Q: The target is a cyclin N-terminal domain-containing protein from Basidiobolus meristosporus CBS 931.73: MRLWYGVEHQRGHMLEVFCDRVLAWCETSPSIIYLAFKYLQRLKQYCPSLSGSAGSEIRILSIALLIAHKYLEDRPFNSRTWSVITGLPAKEIEVMEREFLACIRYQVHVSSGEYHKWKQLIDFHNDQYLQMIPWQYNS

The starting binder is an antibody Fv: VH: EVQLQQSGAELVRPGASVKLSCKASGYPFYIHDMHWVKQTPVHGLEWIGAIDPNDGKTVYNQKFKGKATLTADISSTTAYMELRSLTSEDSAVYFCISKGMISQTDYWGQGTTLTVSS VL: DIVMTQSPSSLAVSAGEKVTLSCKSSQSLLDSIDGFNYLAWYQQKPGLSPTLLIYWAKYRHSGVPDRFTGSGSGTDFTLTITSVQAEDLAVYYCKQDYDGITFGGGTKLEIK

Modelled complex:
Amino acid sequence: MRLWYGVEHQRGHMLEVFCDRVLAWCETSPSIIYLAFKYLQRLKQYCPSLSGSAGSEIRILSIALLIAHKYLEDRPFNSRTWSVITGLPAKEIEVMEREFLACIRYQVHVSSGEYHKWKQLIDFHNDQYLQMIPWQYNS
Amino acid sequence: EVQLQQSGAELVRPGASVKLSCKASGYPFYIHDMHWVKQTPVHGLEWIGAIDPNDGKTVYNQKFKGKATLTADISSTTAYMELRSLTSEDSAVYFCISKGMISQTDYWGQGTTLTVSS
Amino acid sequence: DIVMTQSPSSLAVSAGEKVTLSCKSSQSLLDSIDGFNYLAWYQQKPGLSPTLLIYWAKYRHSGVPDRFTGSGSGTDFTLTITSVQAEDLAVYYCKQDYDGITFGGGTKLEIK
């Protein structure tokens, strides 16, 4: 997480806790990650001016993950648990979740066909990124 | 861009009520909360409360409960604040503030001057 | 309620000077879970409405010149203007939104 958004000035223990949680989901429940990124896509489509500060993208991703977790899990984490994971106050999470949902017009459902197309696109970009990593012959 | 156009100056008598309006444009009205603030020379800036236009939920500063009532109309993209049982202490400039739900951006209206005089 | 105290109440400086405005809160504004200070700075030019300068103590709002710098943590916060311009004539307010919303009394900045 500290690599992706230029948030070097805000690194801390809570950001590391968040990163560990996300990496665990990549292995155990990757659908949460794919769905959260789909919600980010919808957010950008509906509310393109939402990214304004260096810290906002981590907070926005955190809320997208929260919404995806609620959609997919039988026993979703409560606001206190999300506060520990994200480093955001529970009241801030409540406001941010409401704003996010309103911005995507409460469209939290993703059809099977749309999900698979989205997953294929994400997987393609991951493959392209790995193929673009420079390789030094003498190393 | 984002604009908040507040209603014009009001001159009212003590004991009356007044309803101030704040017309929003330049953004999807439902993605921002609308806040209201009172400004006087003596007390400076005082937060009155906020409304979520999507569901009409409000939060008030305890000082203004019973004095102020906030409403919003999505179809007209307009927020309202009604002030009742007016006294000279209610004479002030009142601002509406649109606060982004995900970003930390806020925008202030131009202000409405309320004068309560007998 | 969290009381916000600003100092000085007013000051006058020459263009190009560096100024430092103080804002102190009666309780810490630093949230121990997320690490953010819930402190914002606003500028109100004569006859105009306030505009956001700084949020979470140190982040400049979009379009705010680099000469405006917010700093501090906990209960003590500072707004620094490194080279004051004529257009910086204004009253500057701090605001907390850690518990409820309260504003400081303001600092009036005049340019000699």

How does it sit on the target?

A: It has no reliable pose. Every structure and binding outcome here is a prediction from a modeled interface, not a measurement. HC and LC mark the binder's heavy and light chains, each numbered sequentially.

Q: What do HC Y30W and LC Y38V do together?

A: These tyrosines, in CDR-H1 and CDR-L1, have no assignable contacts. Predicted affinity is lower, so the start remains the reference, the best design so far. The mutant also lacks a settled pose, leaving the drop unexplained.

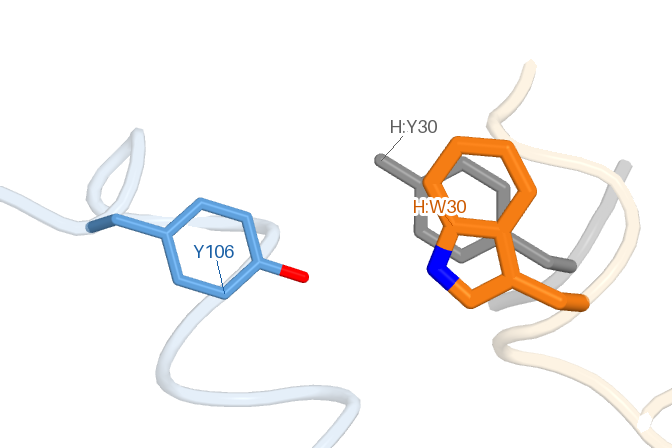
HC Y30W near target Tyr106, with the old binder laid onto the new pose; the old side chain is gray, the new orange and target residues blue. The close-ups each come from a single predicted structure, whose polar contacts are dashed; some don't hold up in repeat predictions, and the text doesn't count them.

Q: And HC Y30F alone?

A: This removes only the hydroxyl of that unplaced tyrosine. Again predicted affinity is lower. The hydroxyl may matter, but no dependable pose shows how.

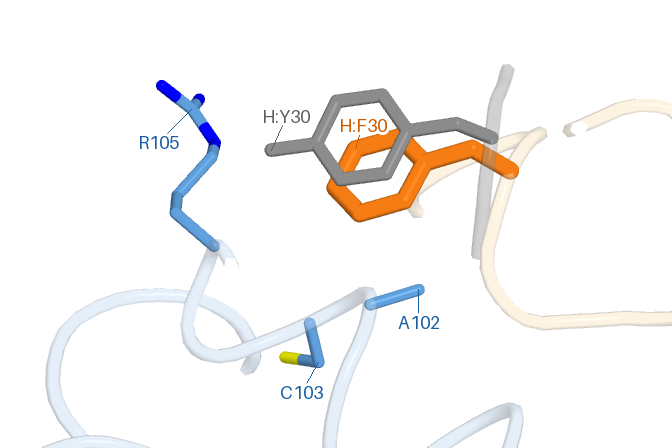
HC Y30F with target Ala102, Cys103 and Arg105.

Q: What about HC D33N with HC D52N?

A: These neutralize aspartates in CDR-H1 and CDR-H2 whose partners are unknown. Predicted affinity hardly moves, the pose stays uncertain, and neither is kept.

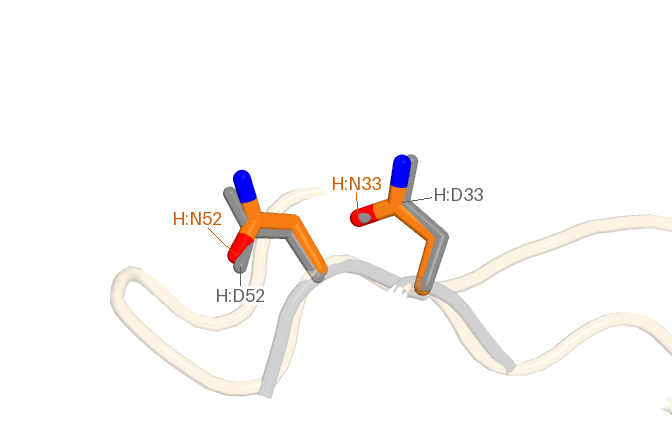
HC D33N and HC D52N, with the old binder laid onto the new pose and no target residue close enough to draw.

Q: How do HC M101K and LC F36N fare?

A: Neither the CDR-H3 methionine nor the CDR-L1 phenylalanine has a defined partner. Predicted affinity is about the same, so the reference stands. HC Lys101 rests against target Glu99 and makes a backbone hydrogen bond to it, while LC Asn36 finds no lasting contact.

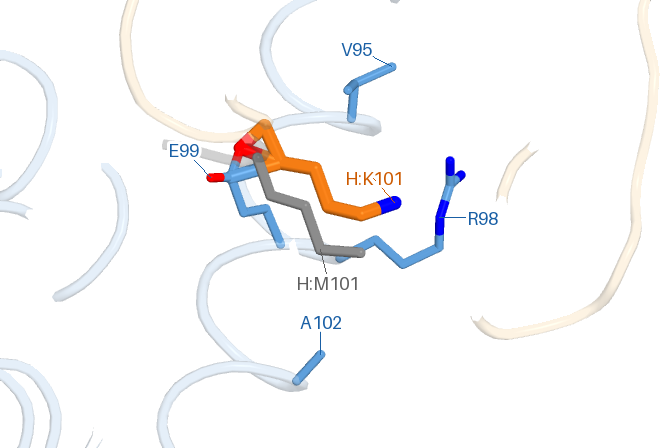
HC M101K with target Val95, Arg98, Glu99 and Ala102.

Q: And HC I31V with LC I33V?

A: Each trims an isoleucine with no established contacts in its chain's first CDR. Predicted affinity is essentially unchanged, the pose remains unresolved, and neither is kept.

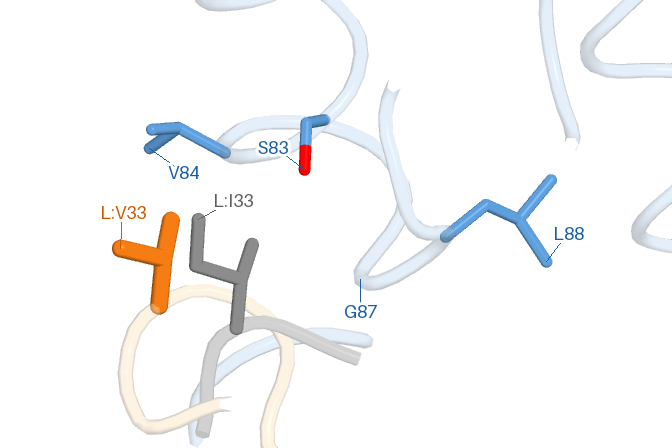
LC I33V with target Ser83, Val84, Gly87 and Leu88.

Q: What happens with LC D31N and LC W56D?

A: The CDR-L1 aspartate and CDR-L2 tryptophan have no known partners either. Predicted affinity is far higher, and this mutant becomes the reference. LC Asn31 hydrogen-bonds to the backbone of target Gly87, and LC Asp56 forms a salt bridge with target Arg59. Trading a bulky ring for a complementary charge plausibly anchors the pose, though neither mutation can be credited alone.

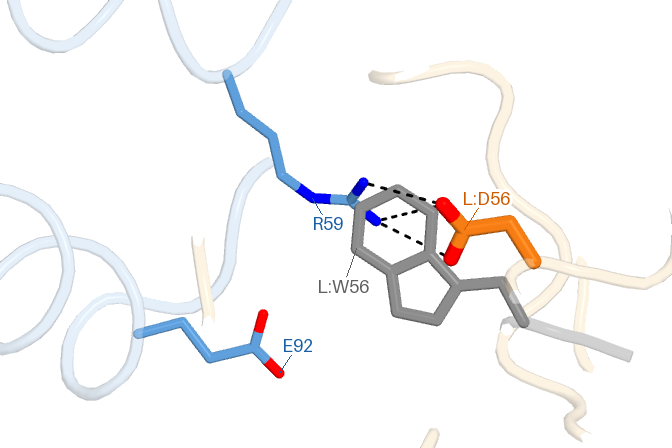
LC W56D with target Arg59 and Glu92.

Q: What about HC H32K with LC I33E?

A: HC His32, in CDR-H1, lies against target Glu99 and hydrogen-bonds to it. LC Ile33 touches target Gly87 and makes a backbone hydrogen bond to target Arg21. The mutant's predicted affinity is far lower, and its pose becomes uncertain. Lysine may miss histidine's geometry despite its suitable charge, or glutamate may suit a nonpolar contact poorly.

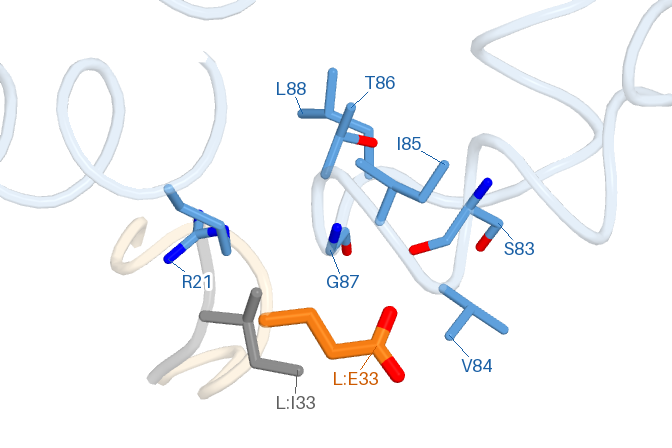
LC I33E, laid onto the reference's pose, with target Arg21 and Ser83 through Leu88.

Q: And HC G100Q?

A: This CDR-H3 glycine only grazes target Glu99. Predicted affinity is higher, making this the reference. The glutamine merely brushes target Leu50 and Glu99, and HC Met101 loses contact with target Val95, so the contacts don't explain the gain.

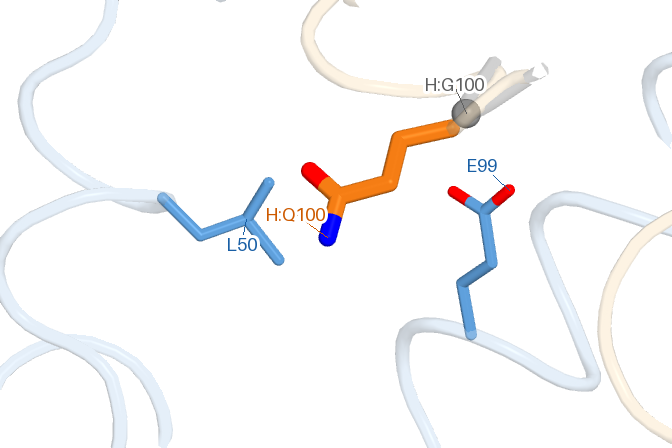
HC G100Q with target Leu50 and Glu99.

Q: What do HC I102V and LC Y38N do?

A: HC Ile102, in CDR-H3, nestles among target Leu50, Ile60, Met96, Glu99 and Phe100, with backbone hydrogen bonds to target Ser56 and Glu99. LC Tyr38 leans on target Pro89. The pair gives much lower predicted affinity and no reliable pose. Valine may underfill that largely hydrophobic pocket, though losing the tyrosine ring could also contribute.

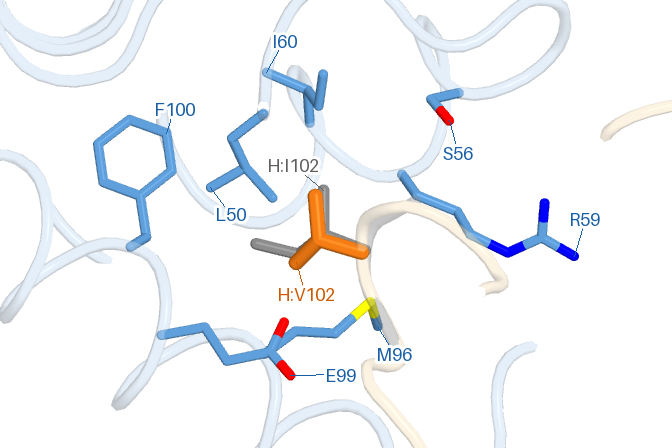
HC I102V with target Leu50, Ile60, Met96 and Phe100.

Q: How about HC Y30H with LC Y59D?

A: HC Tyr30 now hydrogen-bonds to target Tyr106, and LC Tyr59, in CDR-L2, covers target Ala54 and Gly55. Predicted affinity comes out far lower. HC His30 only skims target Arg98, LC Asp59 forms a salt bridge with target Arg11, and LC Asp34 leaves target Gly87. The new charge pair apparently cannot replace what the tyrosines provide.

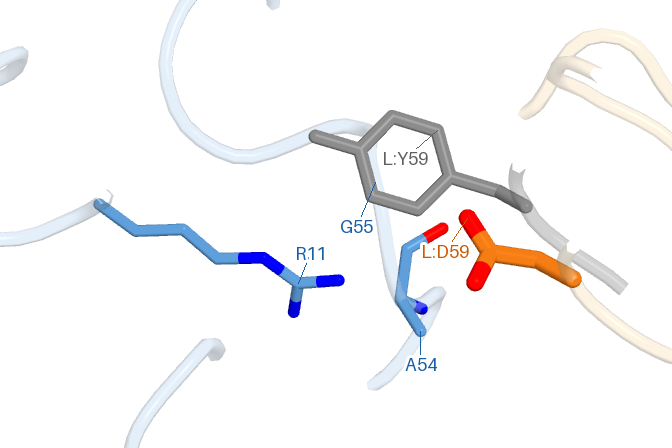
LC Y59D with target Arg11, Ala54 and Gly55.

Q: And HC D33N with HC M101R?

A: HC Asp33 forms salt bridges with target Lys91 and Arg98. HC Met101 contacts target Glu92 and Met96, with a backbone hydrogen bond to target Glu99. Here predicted affinity is lower. HC Arg101 keeps those contacts, adding target Val95 and a salt bridge to target Glu92. However, HC Asn33 loses both bridges, and HC Ile31 shifts from target Arg98 and Glu99 to Ala102. These losses probably outweigh the gains.

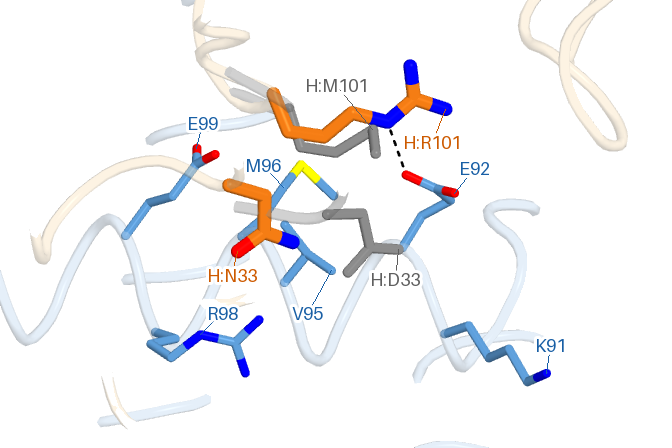
HC M101R and HC D33N with target Lys91, Glu92, Val95 and Arg98.

Q: What about HC D52S with HC M101K?

A: HC Asp52 also bridges to target Lys91 and Arg98, and HC Met101 sits as before. Predicted affinity stays about level, so the reference holds. HC Ser52 scarcely reaches target Arg98, while HC Lys101 gains a salt bridge to target Glu92 and contact with target Val95. Gain and loss may cancel.

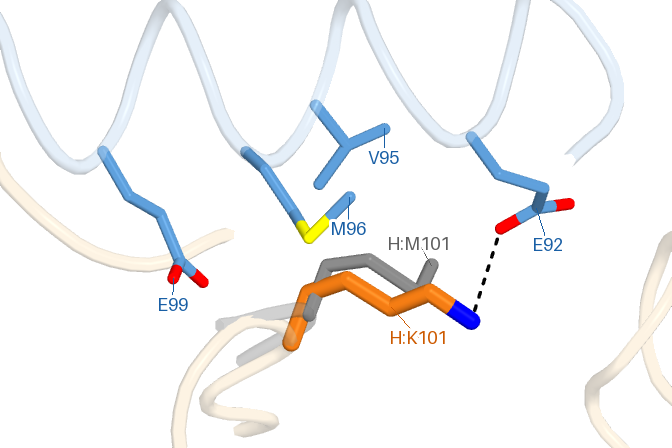
HC M101K with target Glu92, Val95, Met96 and Glu99.

Q: And HC Y30L alone?

A: It replaces the tyrosine bonded to target Tyr106, and predicted affinity is lower. Leucine makes no consistent target contact. Tyrosine's reach and hydroxyl probably both count, which fits the tryptophan, phenylalanine and histidine mutants too.

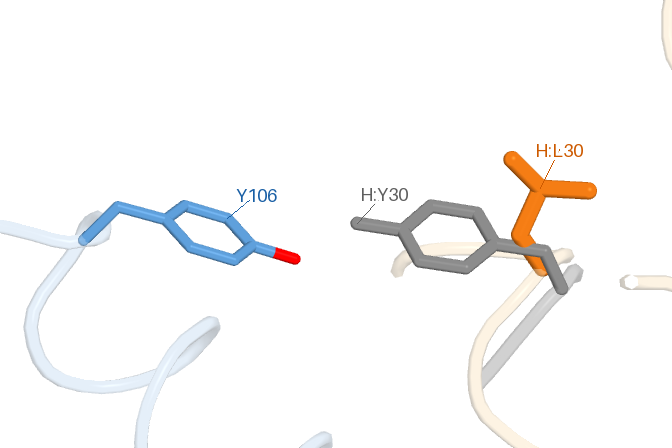
HC Y30L with target Tyr106.

Q: What happens with HC D33N and LC D34L?

A: HC Asp33 pairs with target Lys91 and Arg98, while LC Asp34, in CDR-L1, lies against target Gly87 and Leu88. Predicted affinity is much higher, and both mutations enter the reference. LC Leu34 fits against target Phe18, Ile58, Thr86 and Leu88. HC Asn33 gives up its bridges, though HC Tyr30 gains contact with target Arg98. Leucine on that mostly nonpolar patch is the likelier cause, since HC D33N also appears in mutants without a gain, but no mutant isolates it.

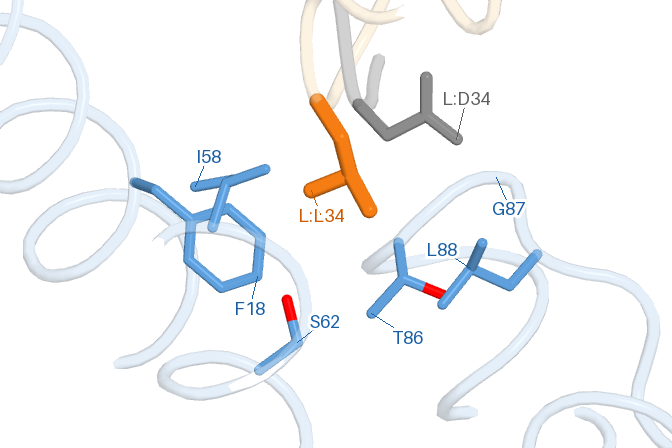
LC D34L with target Phe18, Ile58, Thr86 and Leu88.

Q: And HC D52N with LC L34D?

A: HC Asp52 bridges to target Arg98, and LC Leu34 occupies the patch just described. This leaves predicted affinity far lower. LC Asp34 retains only target Ile58, HC Asn52 loses the bridge, and HC Tyr30 loses its bond to target Tyr106. A charge likely suits the patch poorly, though the heavy-chain losses may share the blame.

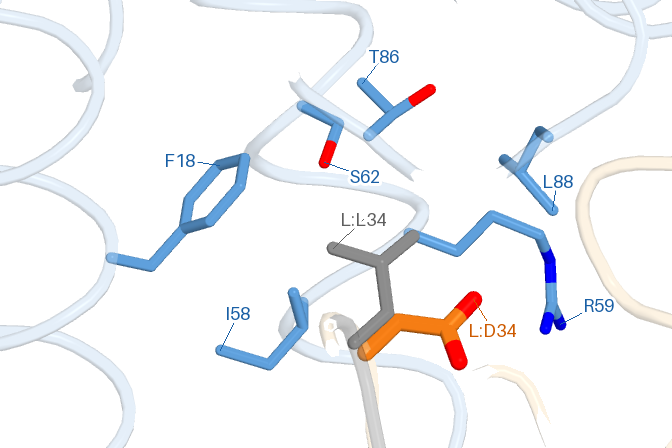
LC L34D with target Phe18, Ile58, Arg59 and Leu88.

Q: Which design is best overall?

A: The one carrying HC D33N and G100Q with LC D31N, D34L and W56D, whose pose is confident and whose predicted affinity is far higher than the start's: VH: EVQLQQSGAELVRPGASVKLSCKASGYPFYIHNMHWVKQTPVHGLEWIGAIDPNDGKTVYNQKFKGKATLTADISSTTAYMELRSLTSEDSAVYFCISKQMISQTDYWGQGTTLTVSS VL: DIVMTQSPSSLAVSAGEKVTLSCKSSQSLLNSILGFNYLAWYQQKPGLSPTLLIYDAKYRHSGVPDRFTGSGSGTDFTLTITSVQAEDLAVYYCKQDYDGITFGGGTKLEIK

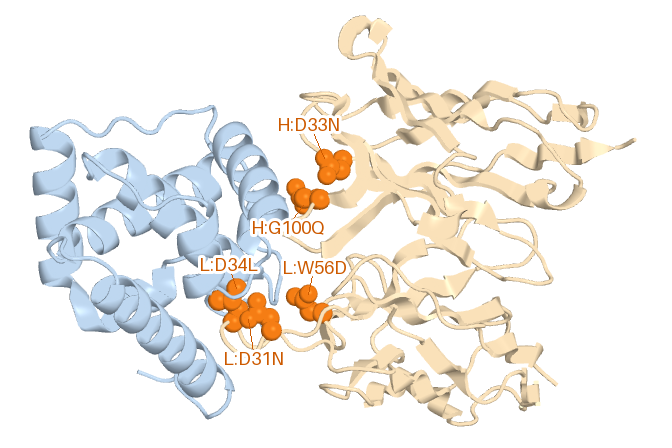
The final complex, with the target pale blue, the binder pale orange and side chains that differ from the start as orange spheres.

Q: What does this target want from a binder?

A: The predictions favor two hydrophobic anchors: isoleucine at HC 102, among target Leu50, Ile60, Met96 and Phe100, and leucine at LC 34, against target Phe18, Ile58 and Leu88. Around them, they favor aspartates at LC 56 and HC 52, facing target Arg59 and Arg98 respectively. Hydrogen bonds join HC Tyr30 to target Tyr106, HC His32 to target Glu99 and LC Asn31 to the target backbone at Thr86 and Gly87. LC Tyr38 and Tyr59 add aromatic contact, and glutamine is preferred over glycine at HC 100 for unclear reasons.

They disfavor replacing HC Tyr30 and, on the evidence of paired mutations only, shrinking HC Ile102, putting acids at LC 33 or 34, or giving up existing contacts for a new salt bridge.